The starting design is a 119-residue nanobody, modelled against an SCP-2 sterol transfer family protein from Actinomycetes.

Target sequence: MRSFTPEWAQAARAAVDAGPTRDGKLPSYWNWIDRARAGYTAVWALGVRESGVYLVLTWKDGTCAAAELTSDPSAADYVLVASQATWDELRAGADPGRVVMYRQLRLERGDVLTFFRVIYFFIESLATLSRLET

Starting nanobody: QVQLVESGGGLVQAGGSLRLSCGASGTTFSKYALGWYRQASGKQRELVASISKKGFANYADSVKGRFTISRDNAKNTVYLQMNSLKPEDTAVYYCKASRIEDGESQEYWGQGTQVTVSS

A model of the two together, with the target as the first chain:
Amino acid sequence: MRSFTPEWAQAARAAVDAGPTRDGKLPSYWNWIDRARAGYTAVWALGVRESGVYLVLTWKDGTCAAAELTSDPSAADYVLVASQATWDELRAGADPGRVVMYRQLRLERGDVLTFFRVIYFFIESLATLSRLET
Amino acid sequence: QVQLVESGGGLVQAGGSLRLSCGASGTTFSKYALGWYRQASGKQRELVASISKKGFANYADSVKGRFTISRDNAKNTVYLQMNSLKPEDTAVYYCKASRIEDGESQEYWGQGTQVTVSS
Repeated sequence: MRSFTPEWAQAARAAVDAGPTRDGKLPSYWNWIDRARAGYTAVWALGVRESGVYLVLTWKDGTCAAAELTSDPSAADYVLVASQATWDELRAGADPGRVVMYRQLRLERGDVLTFFRVIYFFIESLATLSRLET
Repeated sequence: QVQLVESGGGLVQAGGSLRLSCGASGTTFSKYALGWYRQASGKQRELVASISKKGFANYADSVKGRFTISRDNAKNTVYLQMNSLKPEDTAVYYCKASRIEDGESQEYWGQGTQVTVSS
């Protein structure tokens, strides 16, 4: 399925709600993510700079309750934006952690301190999105 | 019952300015992201500007540097200052209030105000 389409958005909701495949890391890493996710309530908007299209993911009490596409991210708590090229690199297997930490996907709006409290939860969710069948 | 009411539209010469206002009854704007959309005759409604609950503004490329969105939560009002108006800005302008609560999107629209920019 092509990214940033209605079909992809619904697959994205289900995949991030189910959580990442838990291999290749220590149990303490996953425990940290579980603690960050527990009770987590916020709205993420993840956008493509060139098209202005955003995937909006709604977290409620640690579940991903909704996904939708919009051209207006103003209702989100956190807005992150990357170029189309960066999204293409992610689908091609680029490391999501580096994409976030080197600000290729950049937090454009939202409280940076509260966002970084859940950074590995976010990175693993981004990894899940990057592996969705295209 | 939530109602949004736009005002401040009218006829203006190219290069001129207008200030649109939108007030709400039945709710408080402080809970909402607010936006201005426009629809020209024969075209789809498009985002012009939006402003988050915390005051972060976003603009369509066609209006950047000319339009300014602002909010006054104490007066329960959102504004659009439109400067350097062009004939292509001619449209009906709609106010929108939106929020996401309990995983559900809520949105409300005004009835619109006409802006006409003469060449």

Residues are numbered sequentially along each chain, not by an antibody scheme. Every structure and effect on binding here is computed, not measured.

The binder sits across a loop and neighbouring strands of the target. In the loop, target Asp72 hydrogen-bonds with binder Tyr37 and Ser50 and touches binder Leu47, while binder Ala33 and Ser52 rest against target Ser74. From CDR2, Phe56 and Asn58 meet target Arg109, the asparagine through a hydrogen bond. From CDR3, Ile100 lies against target Val43, Thr58 and Ala75, Asp102 forms a salt bridge with target Lys60, and Ser105 hydrogen-bonds with target Glu68.

## Positions 56 and 103

Does F56Q+G103D weaken or strengthen binding? It is predicted to weaken it. Binder Phe56 lies against target Arg109, and Gly103 in CDR3 skims target Thr58, Lys60, Ala65 and Ala66. The variant has no reliable placement on the target. Losing the aromatic ring or the flexible glycine could be responsible, and neither mutation is carried forward.

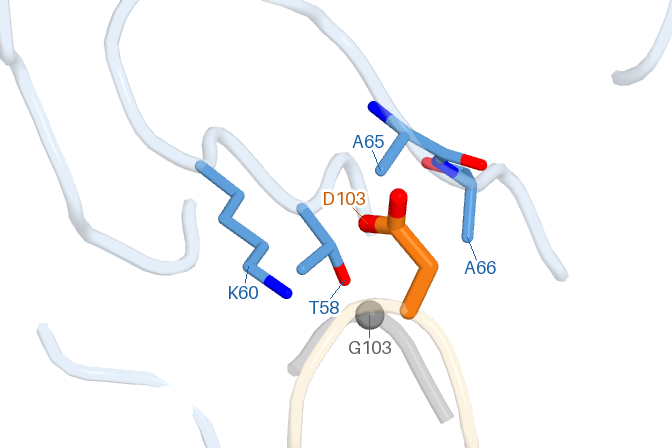
G103D laid onto the earlier pose near target Thr58, Lys60, Ala65 and Ala66, with the old side chain gray, the new one orange and target residues blue. Here and below, any dashes link polar atoms that lie close in one sampled model; the text follows the consensus of the predictions, so the two can differ.

## Position 33

Would A33M make a stronger or a weaker candidate? Weaker, the prediction suggests. Ala33 in CDR1 rests against target Ser74 and Ala75. With methionine, the binder's position becomes uncertain, perhaps because the longer side chain crowds that loop. Alanine stays.

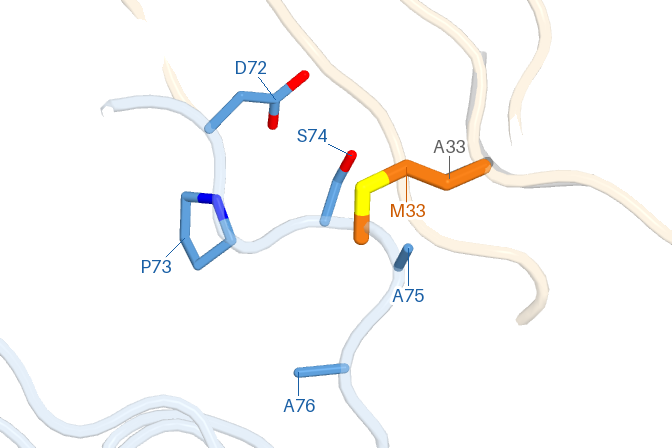
A33M laid onto the earlier pose beside the target stretch from Asp72 to Ala76.

## Position 105

Is S105R harmful or helpful? Helpful, as modelled. In CDR3, serine's hydrogen bond with target Glu68 becomes a salt bridge from arginine, and binder Lys96 gains a salt bridge with target Asp72. Positive charge seems to suit this acidic patch. The variant becomes the best design so far.

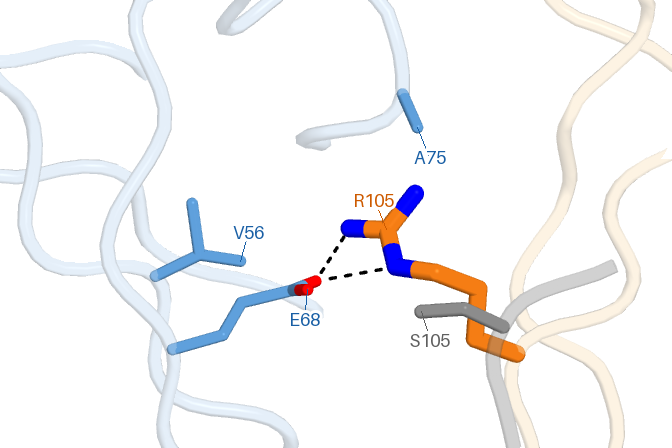
S105R with target Val56, Glu68 and Ala75.

## Position 51

Would I51S compromise the binder's hold? Yes, the hold is expected to loosen. Ile51 in CDR2 only grazes target Ser74, so direct contacts hardly explain why the variant finds no dependable pose. This residue usually faces a nanobody's core, where a small polar serine may support CDR2 poorly. Isoleucine stays.

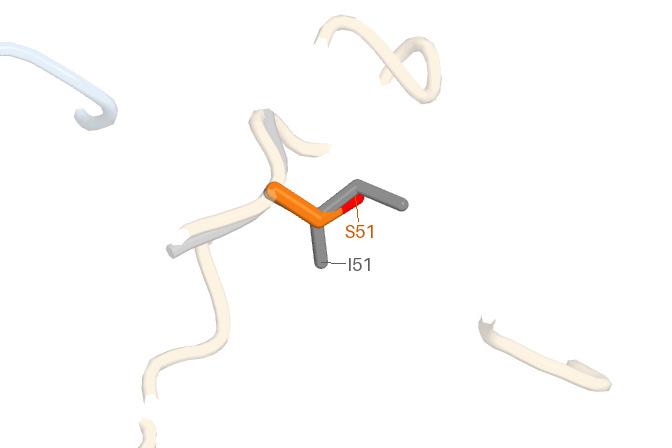
I51S, with no target residue close enough to be drawn.

## An aromatic ring at 105

Does R105W make the binder bind better? No, predicted binding is far worse. Tryptophan cannot replace the salt bridge between binder Arg105 and target Glu68, and no convincing complex emerges. The lost charge and added bulk may both count. Arginine stays.

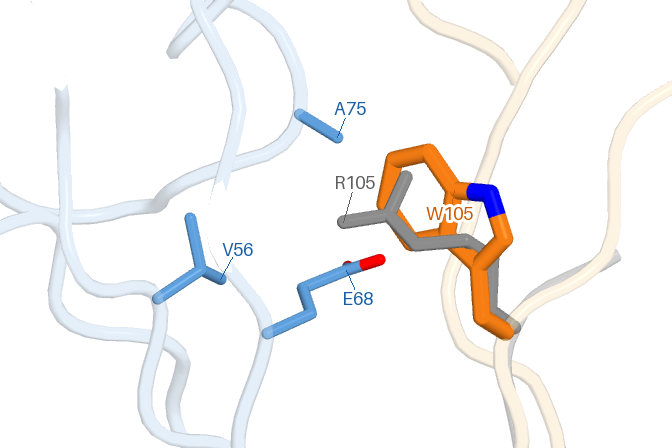
R105W laid onto the earlier pose near target Val56, Glu68 and Ala75.

## Positions 56 and 106

Does F56Y+Q106T weaken or strengthen binding? It strengthens computed binding. Binder Tyr56 lies against target Arg109 just as phenylalanine does, while neither glutamine nor threonine at 106 in CDR3 touches the target consistently. The contacts do not explain the gain, and neither mutation can be credited alone. Both join the best design so far.

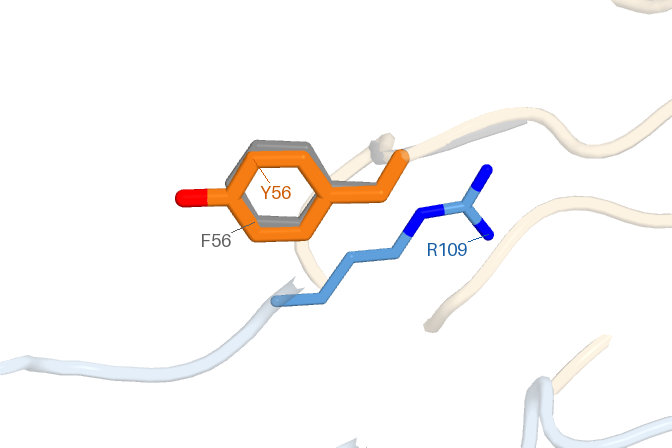
F56Y beside target Arg109.

## Position 58

Would N58L give a stronger or a weaker candidate? Stronger, by prediction. In the best design so far, Asn58 in CDR2 only brushes target Pro73 and Arg109. Leucine settles against target Glu108 and Arg109, plausibly using the nonpolar stems of these charged residues.

The binder also shifts. Its Tyr37 gains contact with target Asp72 and a hydrogen bond to target Ser74, and its Ser50 trades the hydrogen bond with Asp72 for contact with Ser74. Binder Ala33 and Leu47 lose their contacts with Ser74 and Asp72, respectively. N58L is carried forward.

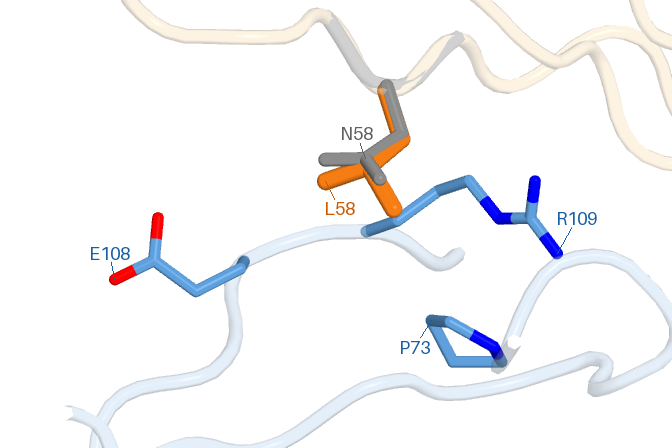
N58L with target Pro73, Glu108 and Arg109, the old binder laid onto the new pose.

## An aromatic ring at 58

Is L58F harmful or helpful? Harmful, according to the prediction. Phenylalanine keeps contact with target Arg109 but exchanges Glu108 for Pro73 and Ser74. Binder Ala33 regains target Ser74, while binder Tyr37 loses its hydrogen bond there and Ile100 loses target Thr58. The larger ring may nudge the binder into a poorer fit, and leucine stays.

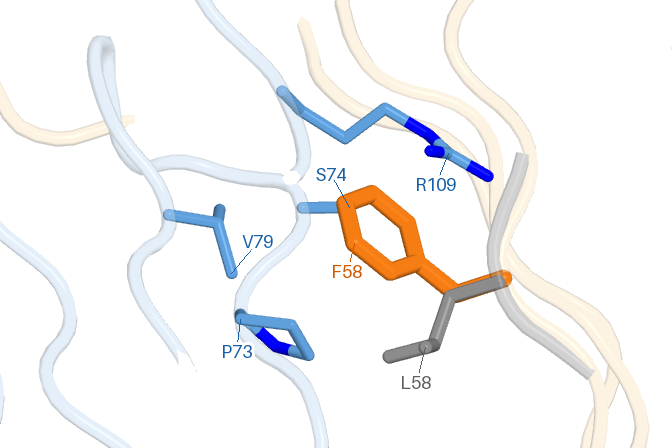
L58F with target Pro73, Ser74, Val79 and Arg109, the old binder laid onto the new pose.

## Position 103

Would G103P compromise the hold? Yes, severely, as modelled. Binder Gly103 makes only glancing contact with target Thr58 and Ala66, yet the proline variant cannot be placed with confidence. CDR3 may need a backbone shape that glycine allows and proline forbids, which would also fit the earlier result involving aspartate. Glycine stays.

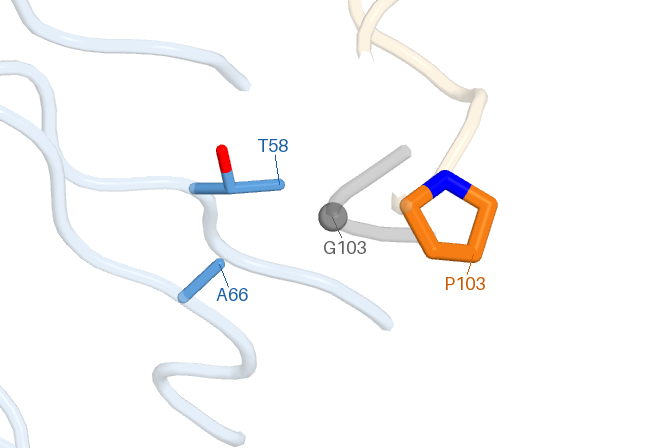
G103P laid onto the earlier pose near target Thr58 and Ala66.

## Positions 57 and 98

Does A57P+S98M make the binder bind better? Yes, predicted binding goes up. Proline at 57 in CDR2, like alanine, scarcely reaches target Glu108 and Arg109. At 98 in CDR3, methionine lies against target Ser74 and Ala75, which serine only skims.

Binder Ser50 takes over from Tyr37 in hydrogen-bonding to target Ser74, and binder Ala33 loses target Ala75. Binder Ser52 now rests against target Arg109, while binder Tyr56 swaps its packing there for a backbone hydrogen bond. Methionine may fill a gap and proline may stiffen CDR2, but their effects are not separated. Both enter the best design so far.

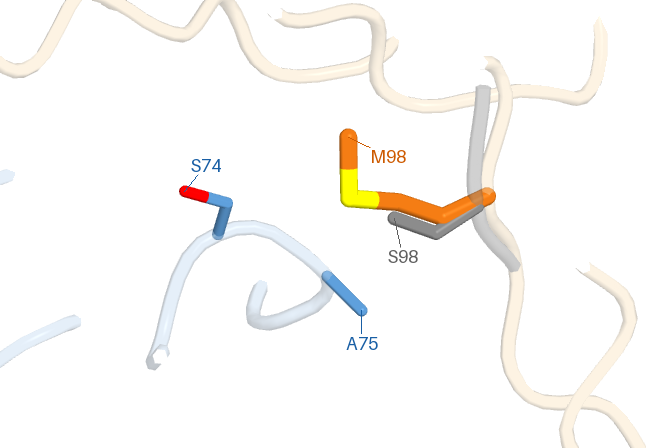
S98M with target Ser74 and Ala75.

## Positions 51 and 52

Does I51E+S52E weaken or strengthen binding? It is predicted to weaken it greatly. Binder Ser52 rests against target Arg109, which Ile51 hardly reaches. Glutamates might seem natural partners for arginine, but no reliable pose results. Burying a charge at 51 or crowding the interface at 52 could explain this. Neither mutation is kept.

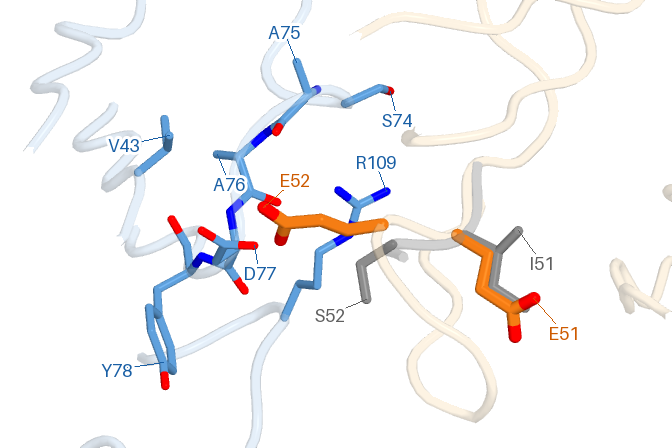
S52E and I51E laid onto the earlier pose near target Ser74, Ala75, Asp77 and Arg109.

## Positions 51 and 53

Would I51W+K53Y be a stronger or a weaker candidate? Much weaker, as computed. Both CDR2 positions remain at the margins: Trp51 grazes target Ser74 and Arg109, and Tyr53 grazes target Asp77, as lysine does, plus Ala75.

Binder Ala33, Tyr37 and Leu47 gain contacts with the target loop, but binder Ser50 loses its hydrogen bond to Ser74, and Ile100 loses target Val43 and Ala75. The bulky pair may unseat the binder indirectly. Both mutations are dropped.

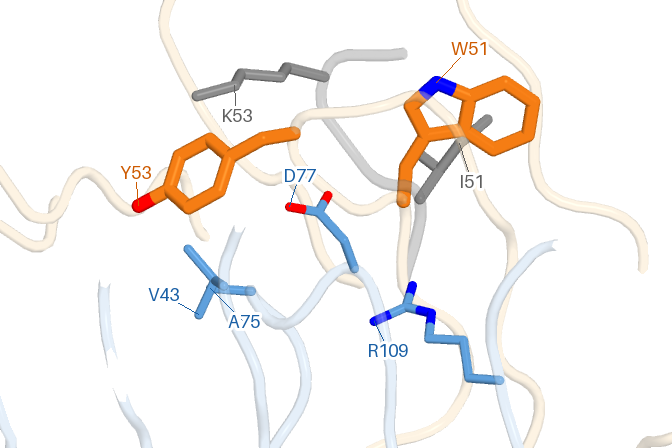
K53Y and I51W with target Val43, Ala75, Asp77 and Arg109, the old binder laid onto the new pose.

## Position 50

Is S50Y harmful or helpful? Very harmful to predicted binding. Ser50 in CDR2 nestles against target Ser74 and hydrogen-bonds with both it and target Arg109. Tyrosine also has a hydroxyl, but its ring probably cannot fit here, and the binder's placement becomes uncertain. Serine stays.

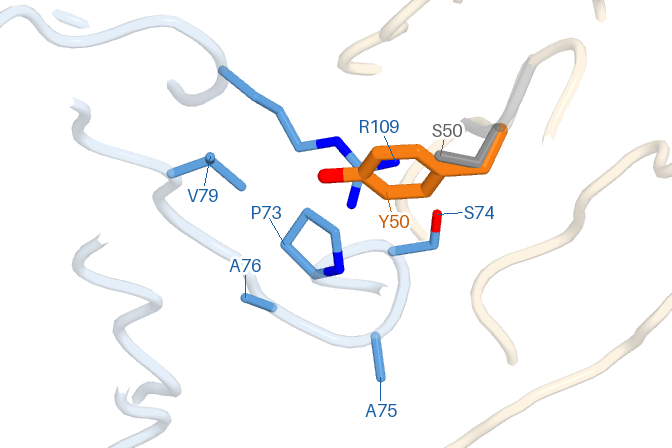
S50Y laid onto the earlier pose near target Pro73, Ser74, Ala75 and Arg109.

## Positions 96 and 102

Would K96E+D102Q compromise the hold? Yes, it is expected to loosen drastically. In CDR3, Lys96 forms a salt bridge with target Asp72, and Asp102 with target Lys60. The variant reverses the first charge, neutralizes the second and yields no convincing complex. Repulsion from Asp72 is plausible, though either mutation could contribute. Neither is kept.

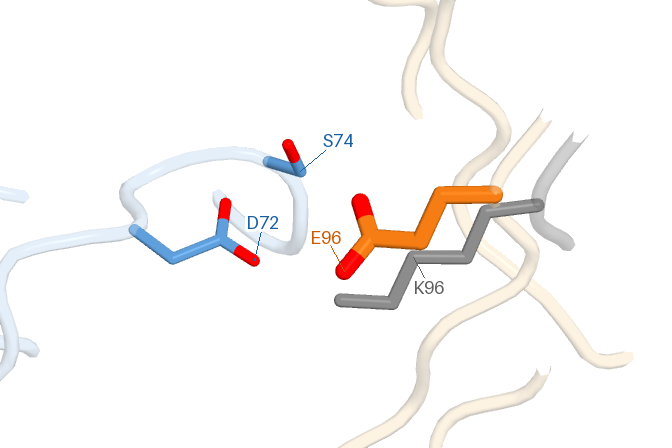
K96E with target Asp72 and Ser74.

## Positions 98 and 102

Does M98T+D102W make the binder bind better? No, modelled binding is worse. The shorter threonine at binder 98 keeps target Ala75 but loses Ser74. Tryptophan at 102 lies against target Lys60 without aspartate's salt bridge, and the hydrogen bond to target Ser74 passes from binder Ser50 back to Tyr37. Either mutation may be costly, and both are dropped.

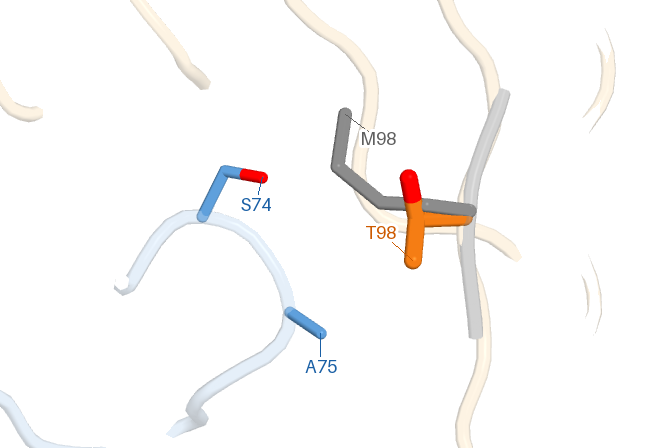
M98T with target Ser74 and Ala75.

## What this target wants

The best design overall carries F56Y+A57P+N58L+S98M+S105R+Q106T. It is predicted to bind far better than the start, and its interface is modelled with confidence.

Final nanobody: QVQLVESGGGLVQAGGSLRLSCGASGTTFSKYALGWYRQASGKQRELVASISKKGYPLYADSVKGRFTISRDNAKNTVYLQMNSLKPEDTAVYYCKAMRIEDGERTEYWGQGTQVTVSS

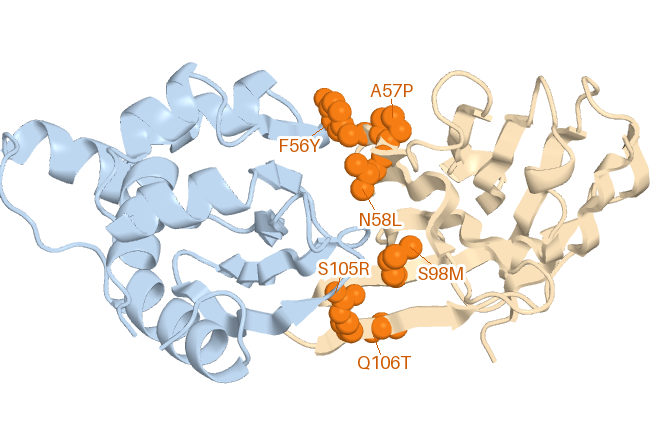
The final complex, with the target pale blue, the binder pale orange and side chains that differ from the start as orange spheres.

The predictions favor complementary charges in CDR3: Arg105 for target Glu68, Lys96 for target Asp72, and Asp102 for target Lys60. Evidence is clearest at 105, the only one of these changed alone.

They also favor nonpolar side chains of moderate size: binder Leu58 against target Arg109, Met98 against target Ser74 and Ala75, and Ile100 against target Val43, Thr58 and Ala75. Small polar residues fit in CDR2, where Ser50 hydrogen-bonds with target Ser74 and Arg109, and Ser52 touches that arginine. Binder Tyr37 hydrogen-bonds with target Asp72, while binder Tyr56 bonds to target Arg109 through the backbone and rests against Gly110 and Asp111.

The predictions argue against extra bulk at binder 33 and 50, phenylalanine at 58, tryptophan at 105, and giving up the salt bridges. They also favor leaving binder Ile51 and Gly103 alone, probably because these help shape the loops that meet the target.